# A minibinder against an archaeal SleB domain protein

This site poses a problem of mixed chemistry. Aromatic and aliphatic side chains lie beside a run of glycines, with lysines, arginines and acids close by, so a binder has to cover greasy surface without stranding the charges around it. The target was the cell wall hydrolase SleB domain-containing protein from Candidatus Thorarchaeota archaeon SMTZ-45, and the binder had 78 residues. Nothing here was measured; all structures and effects on binding are predictions.

Target sequence: MNGEGQVYTADAINPLDVDSTLMAKMIFAEDAGGGPQAWIAVGNAALNRLKSGRYGKSLSQVIKGMSSAIQTKSPQWQKADNLEFNDFEQRVFNKIKDVTDGLVSGKIPDTIKGATHFENLNRFPLPYWAKDMDAVARVGRHTYFREKPRLDTKKGE

Starting binder: MIKKIIKKLKEFLEEFNFDPEEEDIKELFEELENSDDESKEEFIKSLVKLLRKYGILDDDWDDEDIEAMLKYVEKQVD

In the starting model, binder helices 1 and 4 both met target F88, while the loops after helix 1 and before helix 4 reached target G33. Mutations always refer to the binder, and each trial was compared with the parent sequence, the best design up to that point.

## Helix 1 and the loop before helix 4

Trial 1, F12Y+W61F, was predicted to be strongly favorable for binding and became the parent sequence. Binder Y12 kept the old ring contact with target F88 and added hydrogen bonds to target N86 and E89, as its hydroxyl allows. Binder F61 retained the tryptophan's contacts with target G33, W39, F88 and V92 and also reached K95. Binder D60 now paired with target K95, while binder D62 lost its salt bridge to target R91. Either mutation could have supplied the gain.

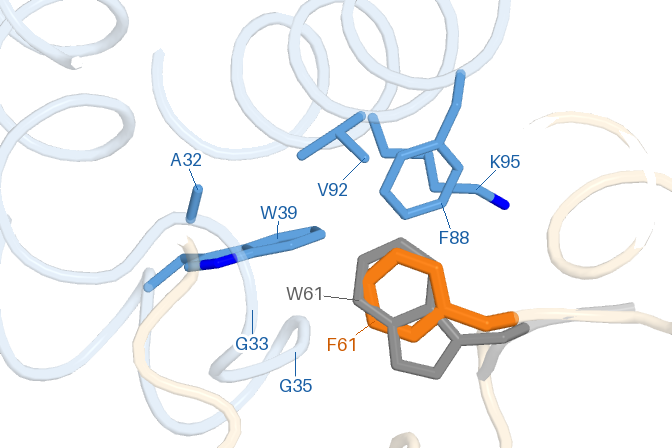
W61F near target G33, W39, F88, V92 and K95, with the old side chain gray, the new one orange and target residues blue. Here and below, any dashes link polar atoms that lie close in one sampled model; a bond that most other predictions lack is treated as absent in the text.

In trial 2, modelling F16L+D58V suggested poorer binding. Binder F16 had lain against target F28, A32, Q76, F88, E89 and V92, with a backbone hydrogen bond to G33; leucine only grazed Q76 and F88. Binder V58 still touched target G35, but the salt bridge from binder D60 to target K95 disappeared. Leucine may have lacked the reach for this pocket.

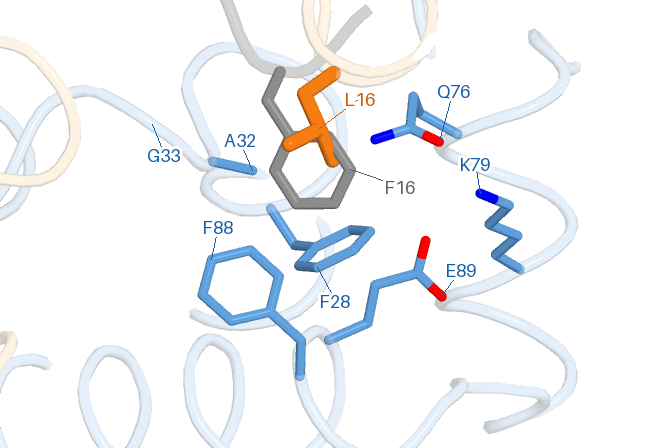
F16L with target F28, A32, G33, Q76, F88 and E89.

For L13I+F16M, trial 3, the computed result was a gain in binding, and both mutations entered the parent sequence. Binder M16 preserved the contacts with target F28, A32, F88 and E89 and the backbone bond to G33, perhaps because a long, flexible side chain can follow the pocket. Position 13 had no persistent target contact before or after, though an indirect effect remained possible. Binder D19 gained a salt bridge to target R141, binder L57 met target F88, and binder E15 came near the like charge of target E89.

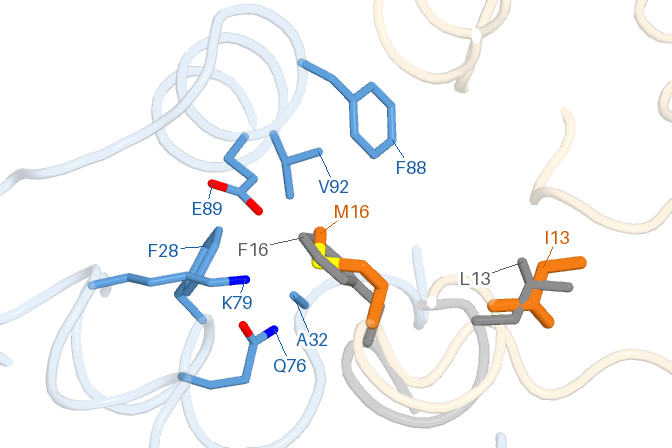
L13I+F16M with target F28, A32, F88 and E89.

With E14I+E64L, in trial 4, the binder was expected to bind much less strongly. Binder E14 had only brushed target R123, and isoleucine made no lasting contact; position 64 skimmed target R91 as either residue. The salt bridge from binder D19 to target R141 was lost. These small changes explained little, although removing acids near arginines may have weakened longer-range attraction.

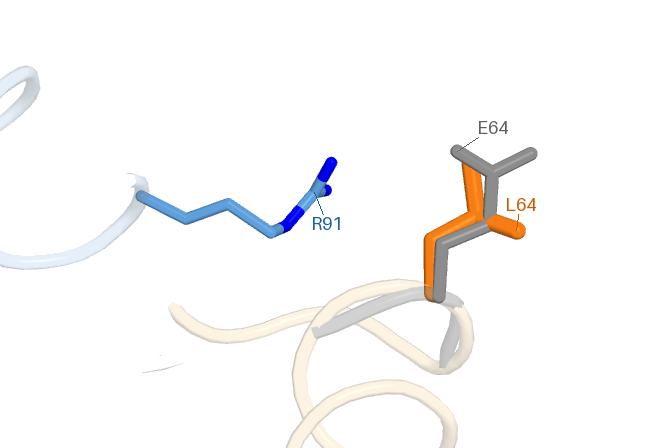
E64L beside target R91.

Trial 5, M16S+D58W, was computed to be very unfavorable for binding. Binder S16 gave up methionine's pocket contacts and the bond to target G33, making a backbone hydrogen bond to target Q76 instead. Binder E15 lost its links to target Q76 and K79. Binder W58 spread from target G35 onto G33, P36 and W39, but this added surface apparently could not make up for the disruption along helix 1.

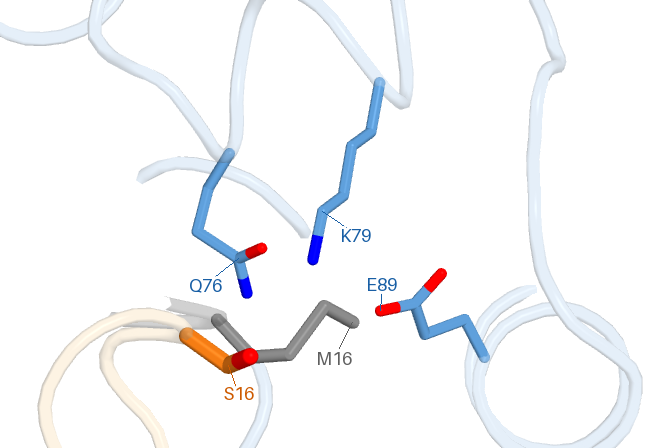
M16S near target Q76, K79 and E89, with the old binder laid onto the new pose.

## The contacts around target F88 and N86

Modelling F61V+Y72K in trial 6 pointed to far poorer binding. Binder F61 had covered target W39, F88, V92 and K95, and binder Y72 had rested on target N86. The variant could not be placed reliably, so its contacts were unknown. Valine was plausibly too small to span the hydrophobic patch, but the lysine could also have contributed.

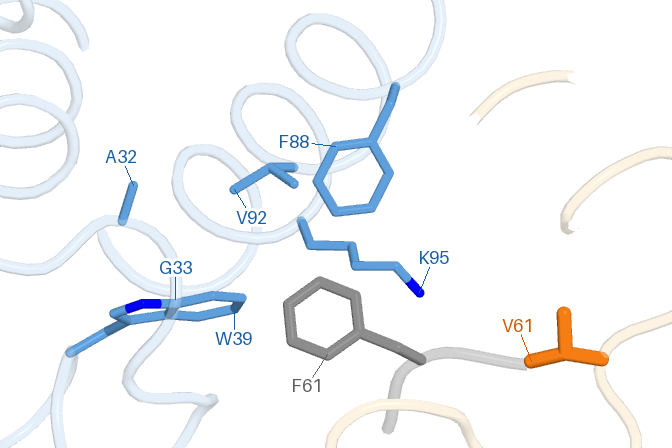
F61V near target W39, F88, V92 and K95, with the variant laid onto the earlier pose.

For trial 7, F18W+Y72H, the prediction was a large loss of binding relative to the parent sequence. Binder W18 still touched target G33 and F88, and binder H72 added a hydrogen bond to its contact with target N86. However, the backbone bonds from binder E15 to target Q76 and from binder M16 to target G33 both vanished. The larger indole may have nudged helix 1 out of position.

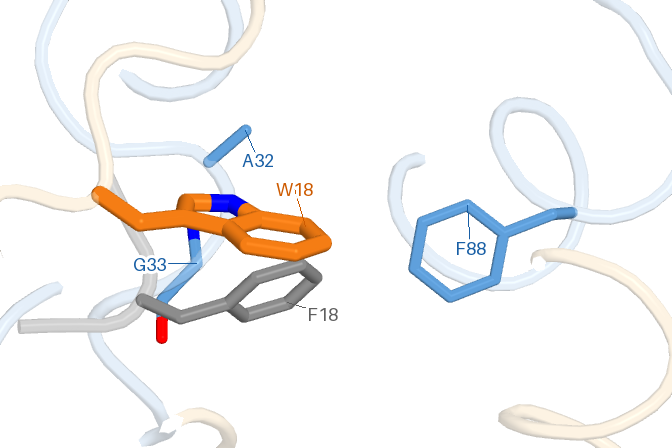
F18W with target A32, G33 and F88.

Given Y12R+N17L in trial 8, the binder was expected to hold the target far more weakly. Binder Y12 had combined ring packing with hydrogen bonds to target N86 and E89, whereas binder N17 had only skirted target E30, D31, G33, G34 and R123. No dependable placement emerged. Arginine might in principle pair with target E89, but would probably be a poor substitute for a ring against F88.

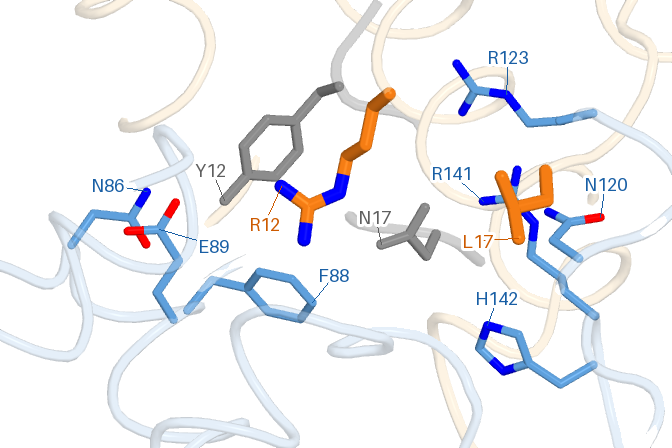
Y12R+N17L near target N86, F88, E89 and R123, with the variant laid onto the earlier pose.

Trial 9, Y12N+L57F, had a strongly unfavorable predicted effect on binding. Binder N12 kept none of tyrosine's contacts with target N86, F88 and E89, and binder F57 only grazed target F88, where leucine had packed. Asparagine can form hydrogen bonds, but here it seemed too short to reach its partners.

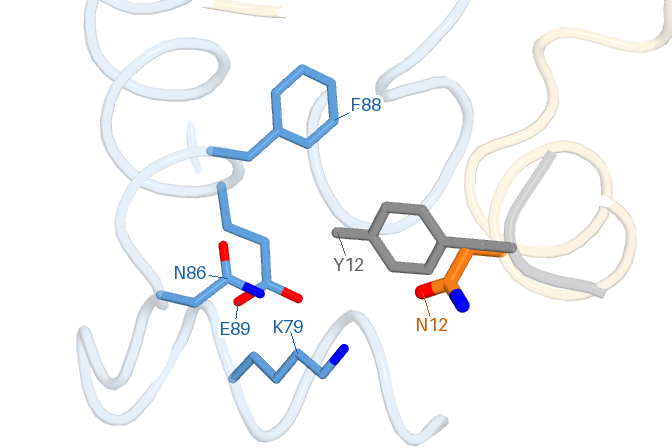
Y12N with target N86, F88 and E89.

In trial 10, modelling Y12N+F18Y also suggested much poorer binding. The parent's Y12 and F18 had both touched target F88, with F18 also covering target G33, and the variant found no trustworthy position. The recurrence of Y12N cast suspicion on the lost ring, without isolating it.

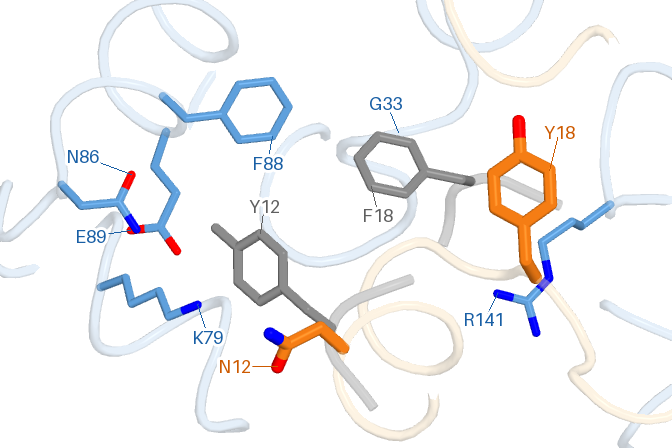
Y12N+F18Y near target G33, N86, F88 and E89, with the variant laid onto the earlier pose.

Computed binding for M69L+Y72S, trial 11, fell far below that of the parent sequence. Binder L69 still met target F88, and binder S72 both touched and hydrogen-bonded to target N86, although binder L57 came away from target F88. The contacts did not readily account for so large a loss. As with histidine at 72, a new hydrogen bond was no guarantee of improvement.

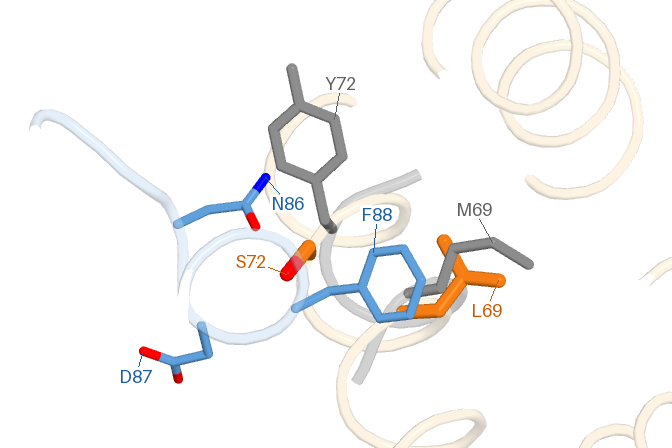
M69L+Y72S with target N86, D87 and F88.

## The two loops and their charged neighbors

Carrying D60L+F61Y, the binder of trial 12 was predicted to bind less strongly. Binder L60 touched target P36, W39 and K95, but lacked the aspartate's salt bridge and backbone bond to K95. Binder Y61 kept target F88, V92 and K95 while losing W39, and binder D19 lost its salt bridge to target R141. Extra hydrophobic contact seemed a poor trade for the charge pairs, and the hydroxyl may have suited the greasy patch poorly.

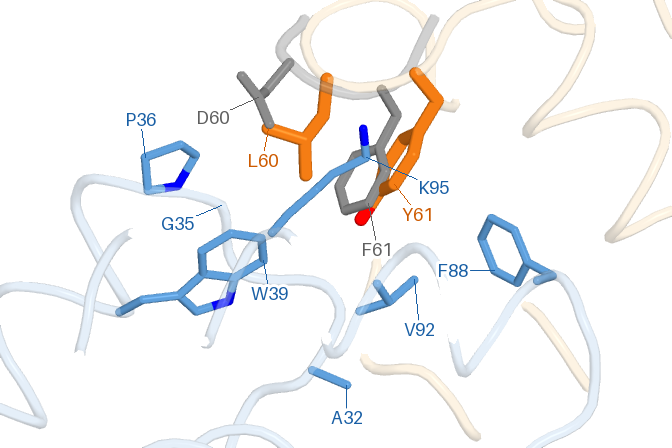
D60L+F61Y with target P36, W39, F88, V92 and K95.

Trial 13, F18Q+D19W, was modelled as highly unfavorable for binding. Binder Q18 left target G33 and F88 and merely brushed N120 and F124. Binder W19 lay against target R141 and made a backbone hydrogen bond to R123, but could not form the salt bridge. Binder E15 lost its bond to target Q76 and binder M16 lost target F28, suggesting that the disturbance had spread into helix 1.

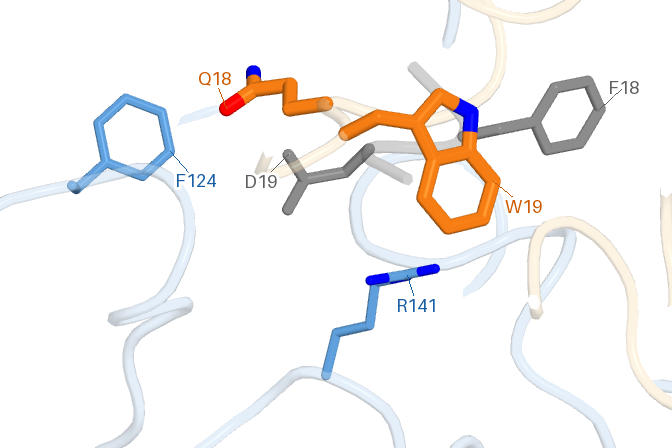
F18Q+D19W near target F124 and R141, with the old binder laid onto the new pose.

Calculations on D58L+M69F, trial 14, indicated far poorer binding. Binder D58 had sat against target G35, whereas leucine only skimmed G33 to G35; binder F69 kept the contact with target F88. The variant also lost the links from binder Y12, D60 and F61 to target N86, K95 (the salt bridge) and W39, respectively. A rigid ring at 69 may have shifted the packing, though the leucine could equally have unsettled the loop.

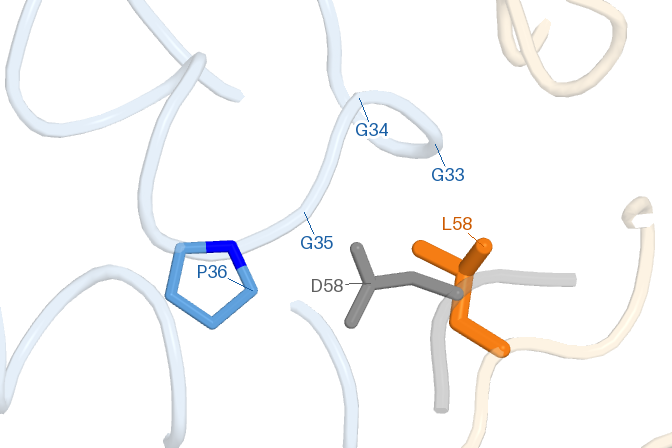
D58L beside target G33, G34, G35 and P36.

## Helices 1 and 4 with their adjoining loops

For E14R+E64L in trial 15, the computed result was a large drop in binding. Binder R14 lost the glutamate's faint contact with target R123, and binder L64 again only grazed target R91. Binder Y12 no longer packed against target E89, nor binder M16 against target F88. The reason was unclear, but this pair, like that of trial 4, made the binder less negative near target arginines.

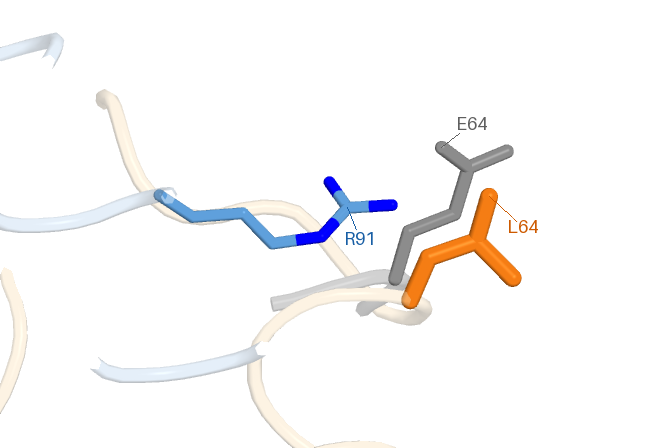
E64L next to target R91.

With Y12E+F61I, trial 16, the binder was expected to bind much less strongly. Both rings had touched target F88, and without them no reliable complex was obtained. Glutamate at 12 would presumably face the like charge of target E89, while isoleucine at 61 would offer less surface to target W39 and V92.

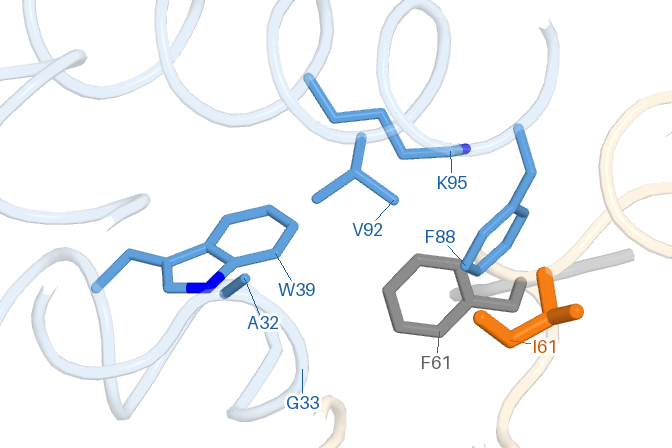
F61I near target W39, F88, V92 and K95, with the variant laid onto the earlier pose.

Trial 17, D65I+A68E, was predicted to be very unfavorable for binding. Binder D65 had formed salt bridges with target R91 and K95, and both it and binder A68 had touched target F88. The variant's placement was too uncertain to read contacts from. The mutations probably mismatched the surface, removing an acid from between basic residues and adding one beside an aromatic ring.

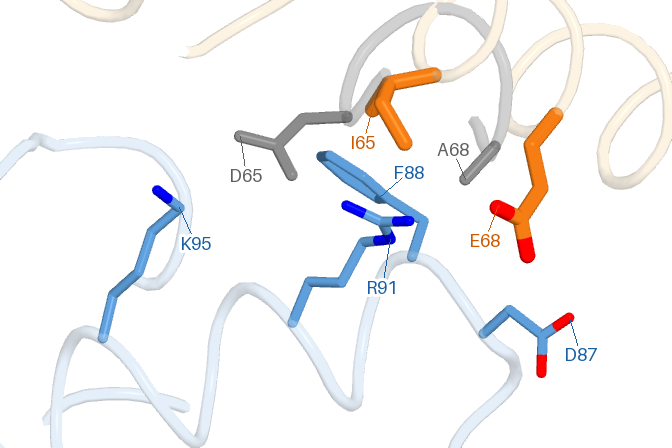
D65I+A68E near target D87, F88, R91 and K95, with the variant laid onto the earlier pose.

In trial 18, modelling F18Y+A68L suggested poorer binding. Binder Y18 hydrogen-bonded to the backbone of target G33 and reached R141, but left F88. Binder L68 extended alanine's contact with target F88 to D87 and R91. Despite further hydrogen bonds from binder N17 and E22, binder M16 lost target F28 and E89, so the additions may have come at the pocket's expense.

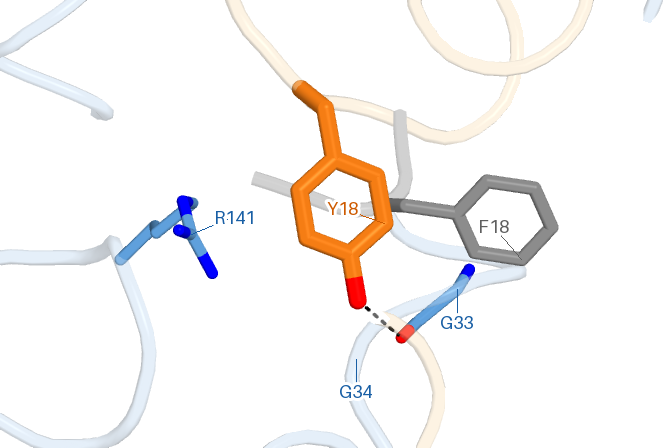
F18Y near target G33, G34 and R141, with the old binder laid onto the new pose.

## The interface as a whole

The best design came from trial 3 and carried F12Y+L13I+F16M+W61F. Its interface was modelled with confidence, and it was predicted to bind far better than the starting binder.

Final sequence: MIKKIIKKLKEYIEEMNFDPEEEDIKELFEELENSDDESKEEFIKSLVKLLRKYGILDDDFDDEDIEAMLKYVEKQVD

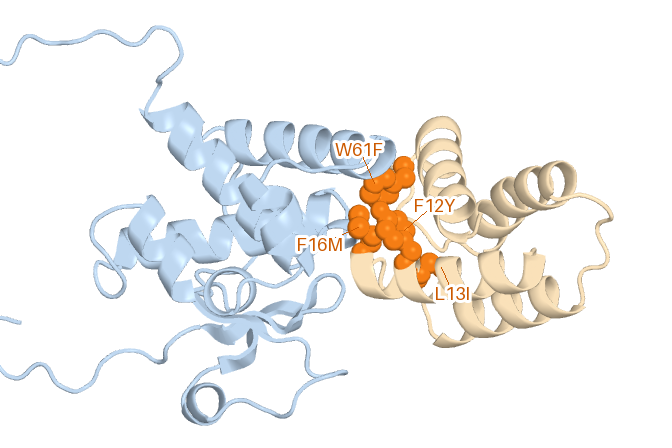
The whole final complex, with the target pale blue, the binder pale orange and the side chains that differ from the start as orange spheres.

Mutations always came in pairs, so preferences at single positions remain inferences. The predictions favored enclosing target F88 with binder Y12, M16, F18, L57, F61, A68 and M69. Position 12 appeared to want a ring with a hydroxyl for target N86 and E89. Position 16 suited a long hydrophobic side chain reaching target F28 and A32, with its backbone bonded to G33. Phenylalanine was favored at 18 and at 61, where it covered target W39 and V92, and tyrosine at 72, against target N86.

Around this core, the predictions favored binder acids: E15 for target K79, D19 for R141, D60 for K95, and D65 for R91 and K95. Every variant that replaced binder E14, D58 or E64 also fared worse, despite their modest contacts. The models argued against trading these acids for hydrophobic residues, removing the rings at 12, 18, 61 or 72, shortening the side chain at 16, or adding peripheral contacts that pulled helix 1 from its seat.